Side-chain replacements in a nanobody against a sigma-70 family factor

A phenylalanine on a helix of the target lay where all three binding loops of the starting nanobody (VHH) met. The target was a sigma-70 family RNA polymerase sigma factor from Bacillaceae, possibly just one domain of the protein. Every structure and binding effect described here came from calculation, with no experiment behind it.

Target sequence: MTNVRETILEWFYLYSNDVYNFLVYYTCTTDVEDLVQEVFIKAGRGLHSYKNQSSPKTWLFTIARNTAIDKARKKETKISKNSTTFDERFWEQQT

Starting nanobody: QVQLQESGGGLVQAGGSLRLSCAASGSTSNIFREGWYRQAPGKEREFVAAIIMREYPKYADSVKGRFTISRDNAKNTVYLQMNSLKPEDTAVYYCAVRLSYRTTHMYWGQGTQVTVSS

The two are predicted to dock like this:
């Protein structure tokens, strides 16, 4: 029953710098170590739902992007509760 | 900026159990690694057990199946449950914390003596 632990620690060894660099690029700040750790915690908690439909790196980047977007949306929601929360840039960021 | 307070060491007979505690205070919101190291007389300090990213335990081979590391997030405290103790487990046990995965700097406790008699 250590399969999740072994997988996440291996992925952290292999991909943590890539996730860091992606988050620096995406958020335009180097203060992202908390987000990196959150990504791998979320990955571990969701690993049993991961069905190898994408590479581990791609899946981790999806989590990283969503974690950054959720943080930005929560900040925006606190500032402007009645604003539309639909991200008009959603179509521009799809790749 | 982390202070570590250890407790739970002592003298125990072989086959016995002890639980070590390490309470952390200060800048603890983003701890990367927290755990236990030990140093026996005349030996180098060695890894015993750690929790990585507050969720993923690792153990030295010499203690697997006998020692269990855990944490209480509300108390910000890490525990080492030591069962089936052997005389070779006799050492000073140190709590240690690493705040960042991008550095190797560790914050250390003062150490607590564990002595296992035969």
């Amino acid at each position: 029953m250590t399969n999740v632990r072994e997988t996440i620690l291996e992925w952290f060894y292999l991909y943590s710098n890539d996730v860091y660099n992606f988050l620096v690029y995406y958020t335009c700040t180097t203060d992202v170590e908390d987000l990196v750790q959150e990504v791998f915690i979320k990955a571990g908690r969701g690993l049993h739902s991961y069905k190898n439909q994408s590479s581990p790196k791609t899946w981790l980047f999806t989590i990283a992007r969503n974690t950054a977007i959720d943080k930005a949306r929560k900040k925006e929601t606190k500032i402007s509760k009645n604003s539309t929360t639909f991200d008009e840039r959603f179509w521009e960021q799809q790749t | 900026q982390v202070q570590l307070q250890e407790s739970g060491g002592g003298l125990v007979q072989a086959g016995g159990s002890l639980r070590l505690s390490c309470a952390a205070s200060g800048s603890t919101s983003n701890i990367f690694r927290e755990g236990w190291y030990r140093q026996a007389p005349g030996k180098e300090r060695e890894f015993v057990a750690a929790i990585i990213m507050r969720e993923y335990p690792k153990y030295a081979d010499s203690v697997k199946g006998r020692f269990t590391i855990s944490r209480d997030n509300a108390k910000n405290t890490v525990y080492l449950q030591m069962n089936s103790l052997k005389p070779e487990d006799t050492a000073v046990y140190y709590c240690a914390v690493r705040l960042s995965y991008r550095t190797t700097h560790m914050y250390w406790g003062q150490g607590t003596q564990v002595t296992v008699s035969s």

Residues were numbered sequentially along each chain, without an antibody numbering scheme. The phenylalanine, target F12, was touched by binder F32 in CDR1, M53 in CDR2 and Y101 in CDR3. CDR2 also covered target I8, L9, F40 and I41 and reached R5 and R45, while CDR3 gathered around target E33. Each variant carried one replacement and was compared with the parent, the best design up to that point.

F32L, in CDR1, lowered predicted affinity. Binder F32 had rested against target F12, and with leucine the complex could not be modelled with confidence. Leucine is hydrophobic but shorter and not flat, so it may have been a poor substitute for ring-to-ring packing.

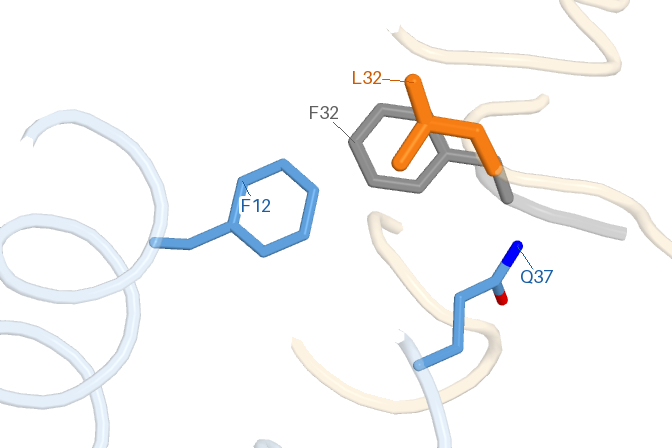
F32L with target F12 and Q37; in the close-ups, the old side chain is gray, the new one orange and target residues blue. In every panel, a dashed line is a polar contact in that particular model; the description keeps to bonds found in a majority of the models.

Y56I, in CDR2, came out ahead in the prediction and became the parent. The tyrosine had lain against target R5 and I8, whereas isoleucine touched R5, L9, I41 and W91. Binder E55 and P57 also reached W91, and binder I51 met target F86, although binder M53 lost target F40. The compact, branched side chain seemed to suit this largely hydrophobic patch and to let the target's C-terminal segment close against the loop.

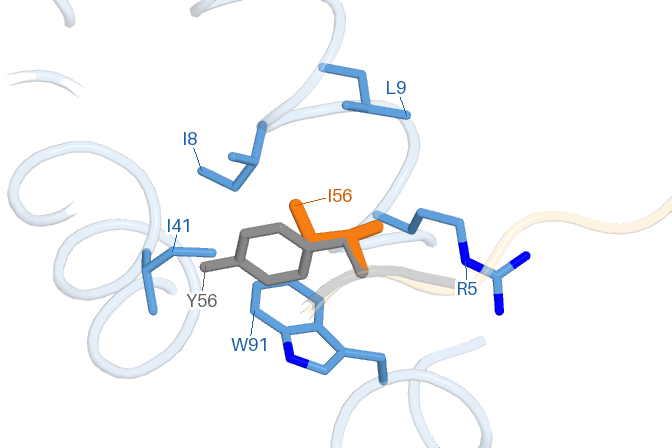
Y56I with target R5, I8, L9, I41 and W91, the old binder laid onto the new pose.

F32Y left predicted affinity about the same, and the parent was retained. Tyrosine met target F12 as phenylalanine had, and binder Y101 gained contact with target Q37. Together with the leucine result, this suggested that the ring mattered here and that a hydroxyl was merely tolerated.

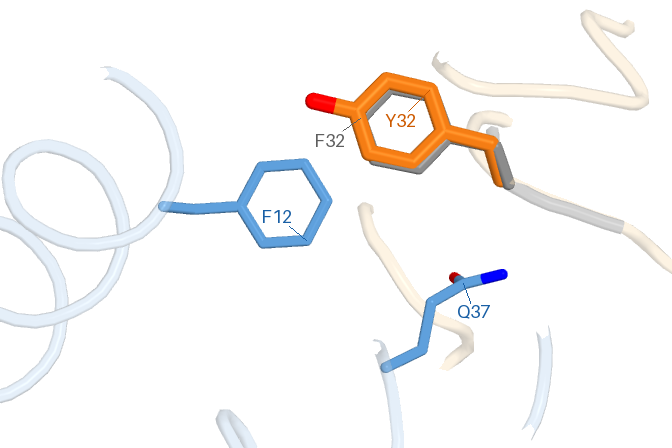
F32Y with target F12 and Q37.

Y101N, in CDR3, was strongly disfavored by the calculation. The tyrosine had packed against target F12, E33 and V36, and the variant had no reliable placement on the target. A small polar amide probably could not cover the nonpolar surface of F12 and V36.

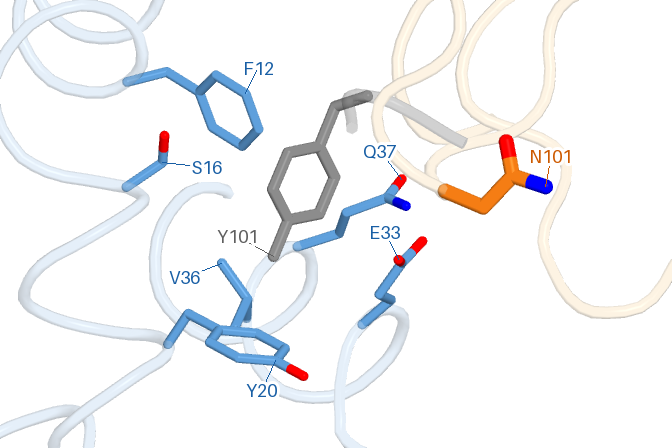
Y101N laid onto the parent's pose, with target F12, S16, Y20, E33, V36 and Q37.

With P57R, in CDR2, predicted affinity fell. Proline had touched target W91 and E92, and its backbone had hydrogen-bonded to target R5. Arginine only grazed R5, and binder I51, S70 and R71 all lost target F86. Proline's rigid ring may have supported the packing of the target's C-terminal segment, while arginine also brought a positive charge near R5.

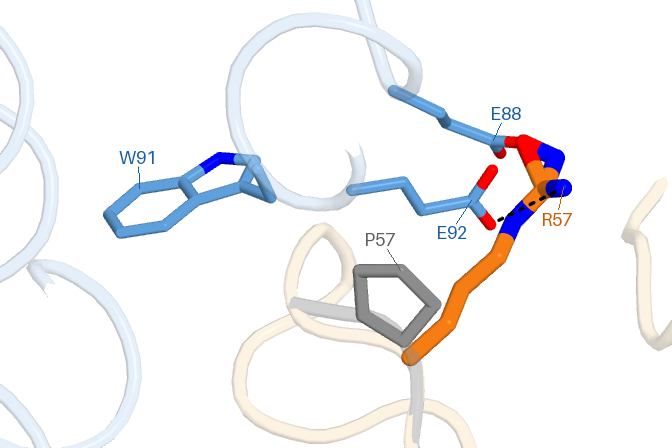
P57R with target E88, W91 and E92.

T28I, in CDR1, was computed to be favorable and was carried forward. Neither threonine nor isoleucine made a lasting contact with the target, but nearby binder N30 gained hydrogen bonds to target E33 and Q37. The benefit may have come indirectly through the shape of the loop, though the contacts did not show how.

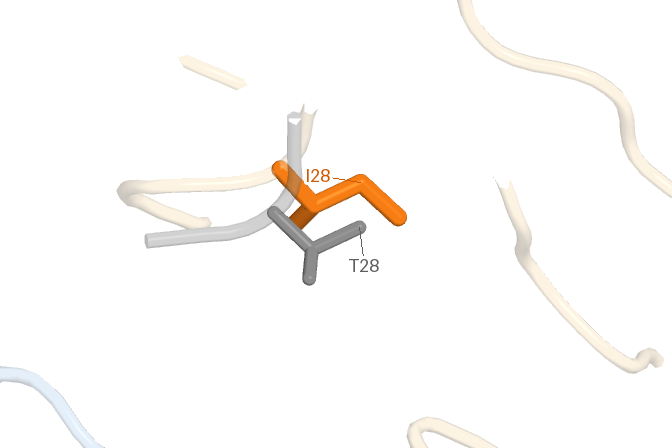
T28I, with no target residue close enough to be drawn.

E55Y, in CDR2, came out behind in the prediction. Glutamate had formed a salt bridge with target R45 and touched I41. Tyrosine kept I41 and hydrogen-bonded to the backbone of target F40, but the salt bridge was gone and the nanobody shifted, drawing binder M53 and I56 off I41. New contacts elsewhere, including a salt bridge from binder R102 to target E33, apparently did not make up for these losses.

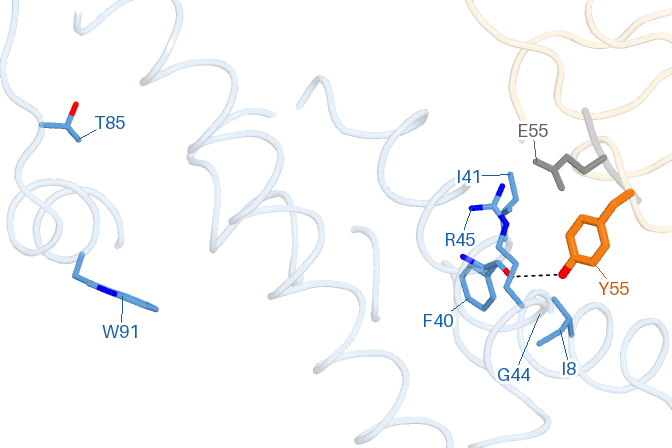
E55Y with target I8, F40, I41, G44, R45, T85 and W91.

Predicted affinity fell sharply with N30Y, in CDR1. Asparagine's hydrogen bonds to target E33 and Q37 gave way to a ring lying against target E33 and D34. This acidic, polar stretch appeared to suit a small amide much better than a bulky aromatic group.

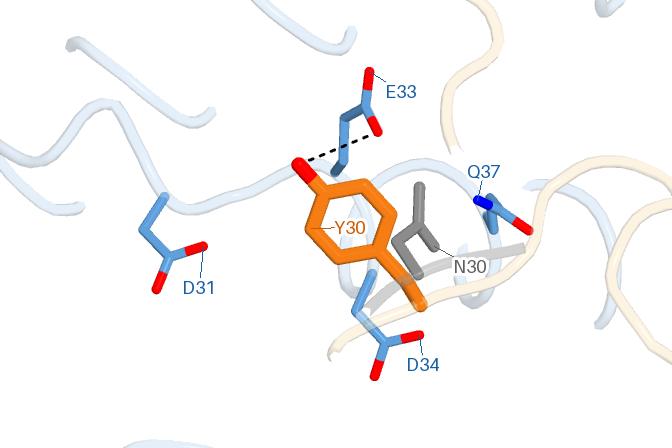
N30Y with target D31, E33, D34 and Q37.

The calculation disfavored I52M, in CDR2. Methionine touched target L9 just as isoleucine had, and the variant even added contacts from binder Y59 to target E92 and from binder R102 to target E33. The contacts did not explain the decline, though a flexible chain may cost more to hold in place than a branched one.

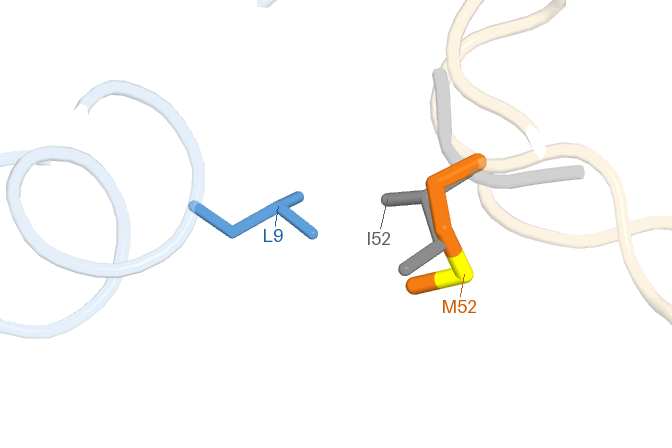
I52M with target L9.

S100Y, in CDR3, was computed to be highly unfavorable. Serine had hydrogen-bonded to target E33, and with tyrosine no trustworthy complex emerged. Both residues carry a hydroxyl, but tyrosine holds it much farther from the backbone, on a ring for which there may have been no room.

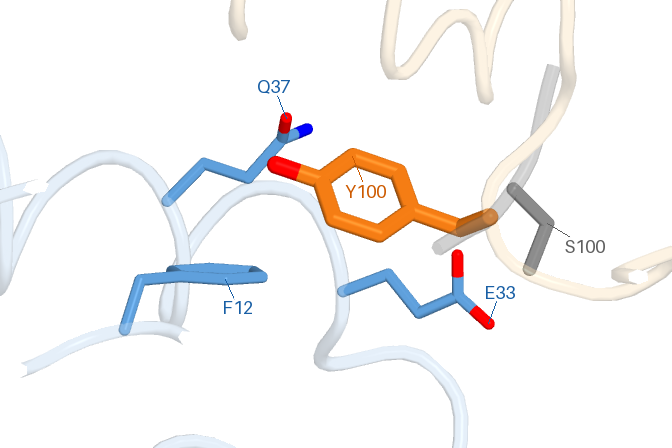
S100Y laid onto the parent's pose, with target F12, E33 and Q37.

R102V, also in CDR3, came out far behind in the prediction. Arginine had stretched along target Y20 and E33, while the valine variant could not be placed reliably. Valine presumably lacked both the reach to lie against the tyrosine ring and the charge to complement the glutamate.

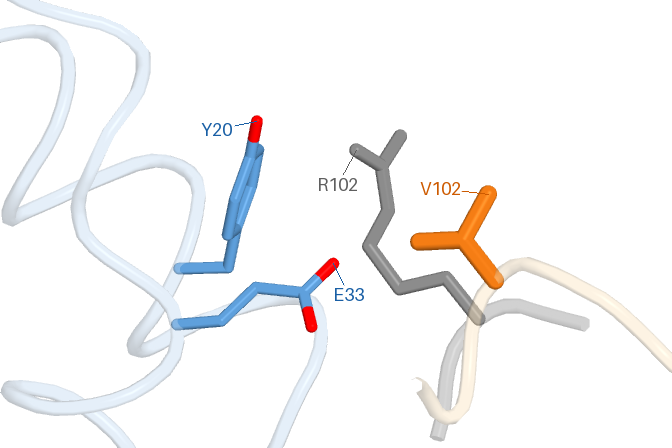
R102V laid onto the parent's pose, with target Y20 and E33.

I56F reduced predicted affinity. Phenylalanine kept target R5, L9 and I41 and added I8, but lost W91. The nanobody moved, separating binder M53 from target I41 and binder N30 from its hydrogen bond with target E33. The ring seemed too bulky for the arrangement that isoleucine allowed.

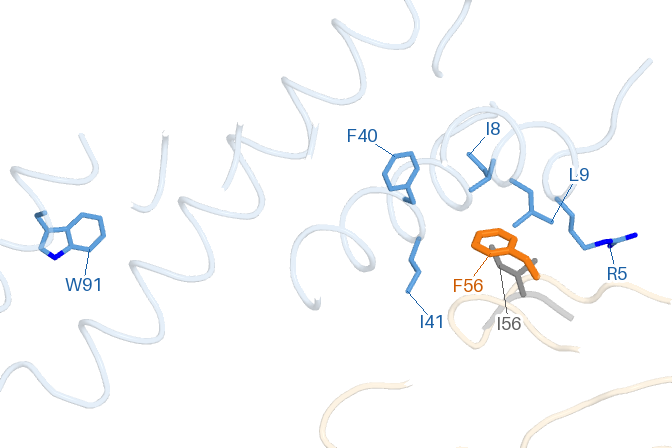
I56F with target R5, I8, L9, F40, I41 and W91.

I31N, in CDR1, was unfavorable in the calculation. The backbone of binder I31 had hydrogen-bonded to target Q37, which the asparagine hardly reached, and binder N30 lost its hydrogen bonds to target E33 and Q37. Since the bond at position 31 came from the backbone, the isoleucine side chain had probably helped by holding the loop in shape. The R102 salt bridge to target E33 appeared again, without rescuing the variant.

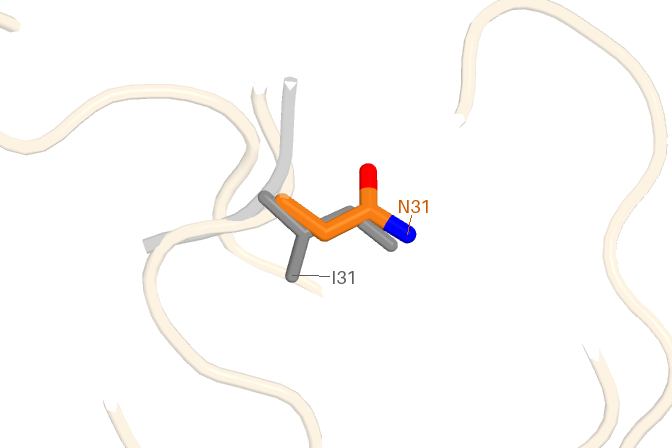
I31N, with no target residue close enough to be drawn.

Y101L brought a steep fall in predicted affinity. The tyrosine's packing against target F12, E33 and V36 gave way to an uncertain model of the complex. Leucine thus fared like asparagine, which suggested that hydrophobicity alone was insufficient and that the site needed a broad, flat ring.

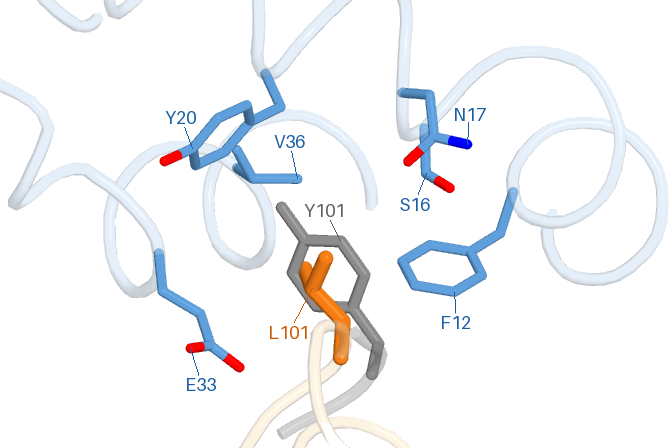
Y101L with target F12, S16, N17, Y20, E33 and V36.

Y101F raised predicted affinity by a large margin and became the parent. Phenylalanine kept target F12, E33 and V36, added Q37, and hydrogen-bonded to E33 through its backbone. Binder N30 lost its bond to E33, and binder I56 lost target L9. Removing the hydroxyl may have let the ring settle better and avoided burying a polar group without a good partner.

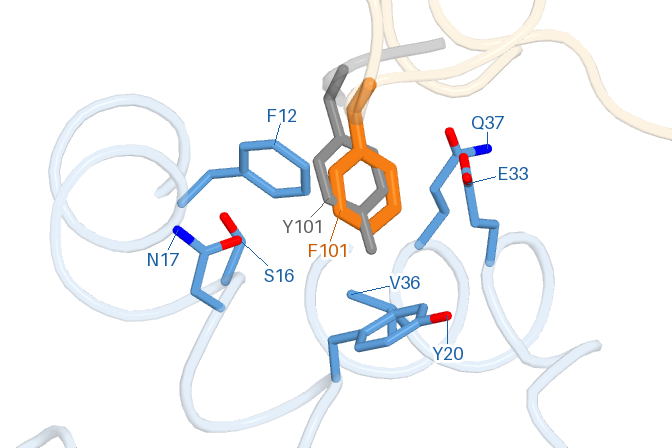
Y101F with target F12, S16, N17, Y20, E33, V36 and Q37.

The calculation strongly disfavored R102G. Glycine removed the side chain that had lain against target Y20 and E33, and no dependable binding geometry was found. Added loop flexibility may have contributed, but the similar result with valine pointed to the loss of arginine itself.

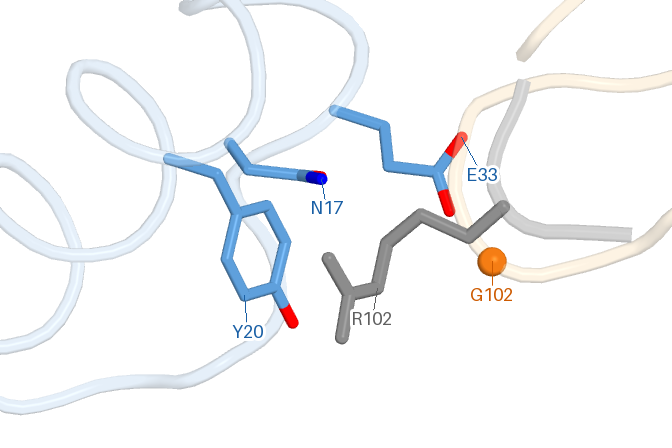
R102G laid onto the parent's pose, with target N17, Y20 and E33.

I56V came out well behind in the prediction, by a large margin for so small a change. Isoleucine in this parent had touched target R5, I41 and W91, whereas valine reached only R5 and L9. Binder I51 and P57 lost target F86, and P57 also lost E88. One carbon fewer seemed to leave the side chain too short to join I41 and W91.

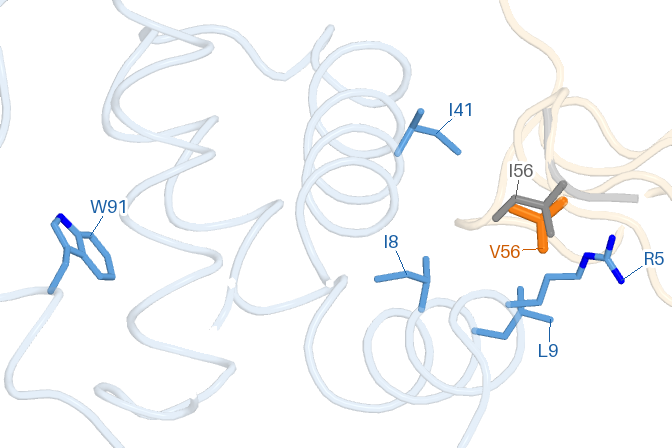
I56V with target R5, I8, L9, I41 and W91.

I56Y, which restored the starting residue, was computed to be very unfavorable. Tyrosine touched target R5, I8, L9 and I41 but not W91, and the nanobody shifted. Early contacts returned, from binder P57 to target R5 and from binder K58 to target L9, while I51 and P57 lost target F86. Of the residues tried here, only isoleucine engaged W91, consistent with a close requirement on size and shape.

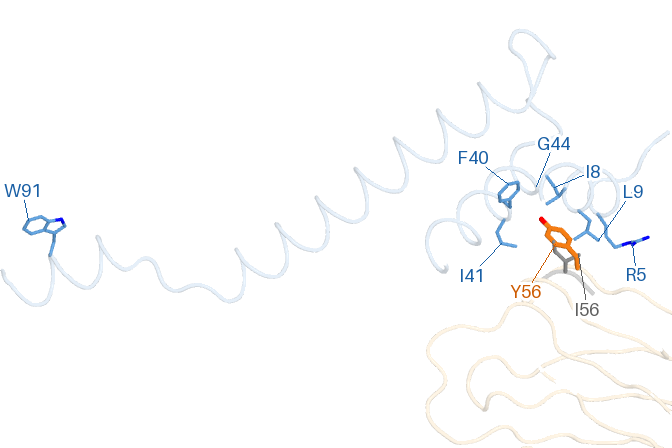
I56Y with target R5, I8, L9, F40, I41, G44 and W91.

With R102S, predicted affinity dropped steeply. Arginine's contacts with target Y20 and E33 were again replaced by a complex too uncertain to interpret. A small polar residue did no more than valine or glycine to preserve binding in the model, implying a need for length, positive charge or both.

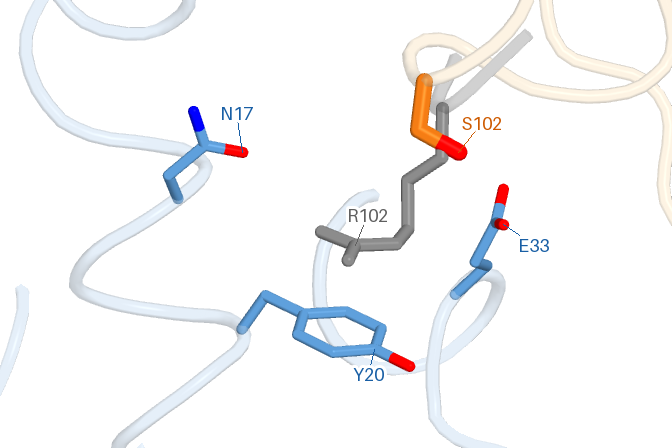
R102S laid onto the parent's pose, with target N17, Y20 and E33.

The best design overall was the Y101F variant, which also carried Y56I and T28I. It came out far ahead of the starting nanobody in the prediction, and its interface was modelled with confidence.

Final nanobody: QVQLQESGGGLVQAGGSLRLSCAASGSISNIFREGWYRQAPGKEREFVAAIIMREIPKYADSVKGRFTISRDNAKNTVYLQMNSLKPEDTAVYYCAVRLSFRTTHMYWGQGTQVTVSS

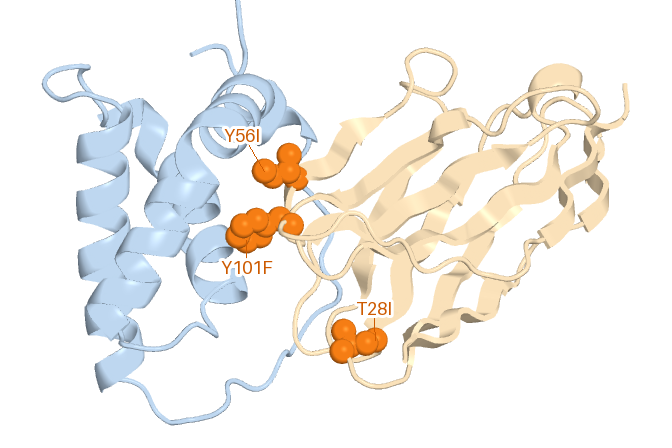
The whole final complex, with the target pale blue, the binder pale orange and the side chains that differ from the start as orange spheres.

Around target F12 and V36, the predictions favored aromatic rings on the binder: phenylalanine above all at 101, and phenylalanine or tyrosine at 32. Beside target E33 they favored a small hydrogen-bonding serine at 100 and a long, positive arginine at 102, which also lay against target Y20. In CDR1 they favored asparagine at 30, facing the acidic stretch, and isoleucines at 28 and 31, which probably acted through loop shape.

In CDR2, the predictions favored isoleucine at 56 between target R5, I41 and W91, isoleucine at 52 against L9, proline at 57 against F86 and W91, and glutamate at 55 opposite R45. Binder M53, spanning target F12, Q37, F40 and I41, was central but was never varied. The changes to avoid, according to the calculations, were removing the ring at 32 or 101, putting a bulky ring at 30 or 100, shortening 102, giving up the acid at 55, and making 56 either smaller or aromatic.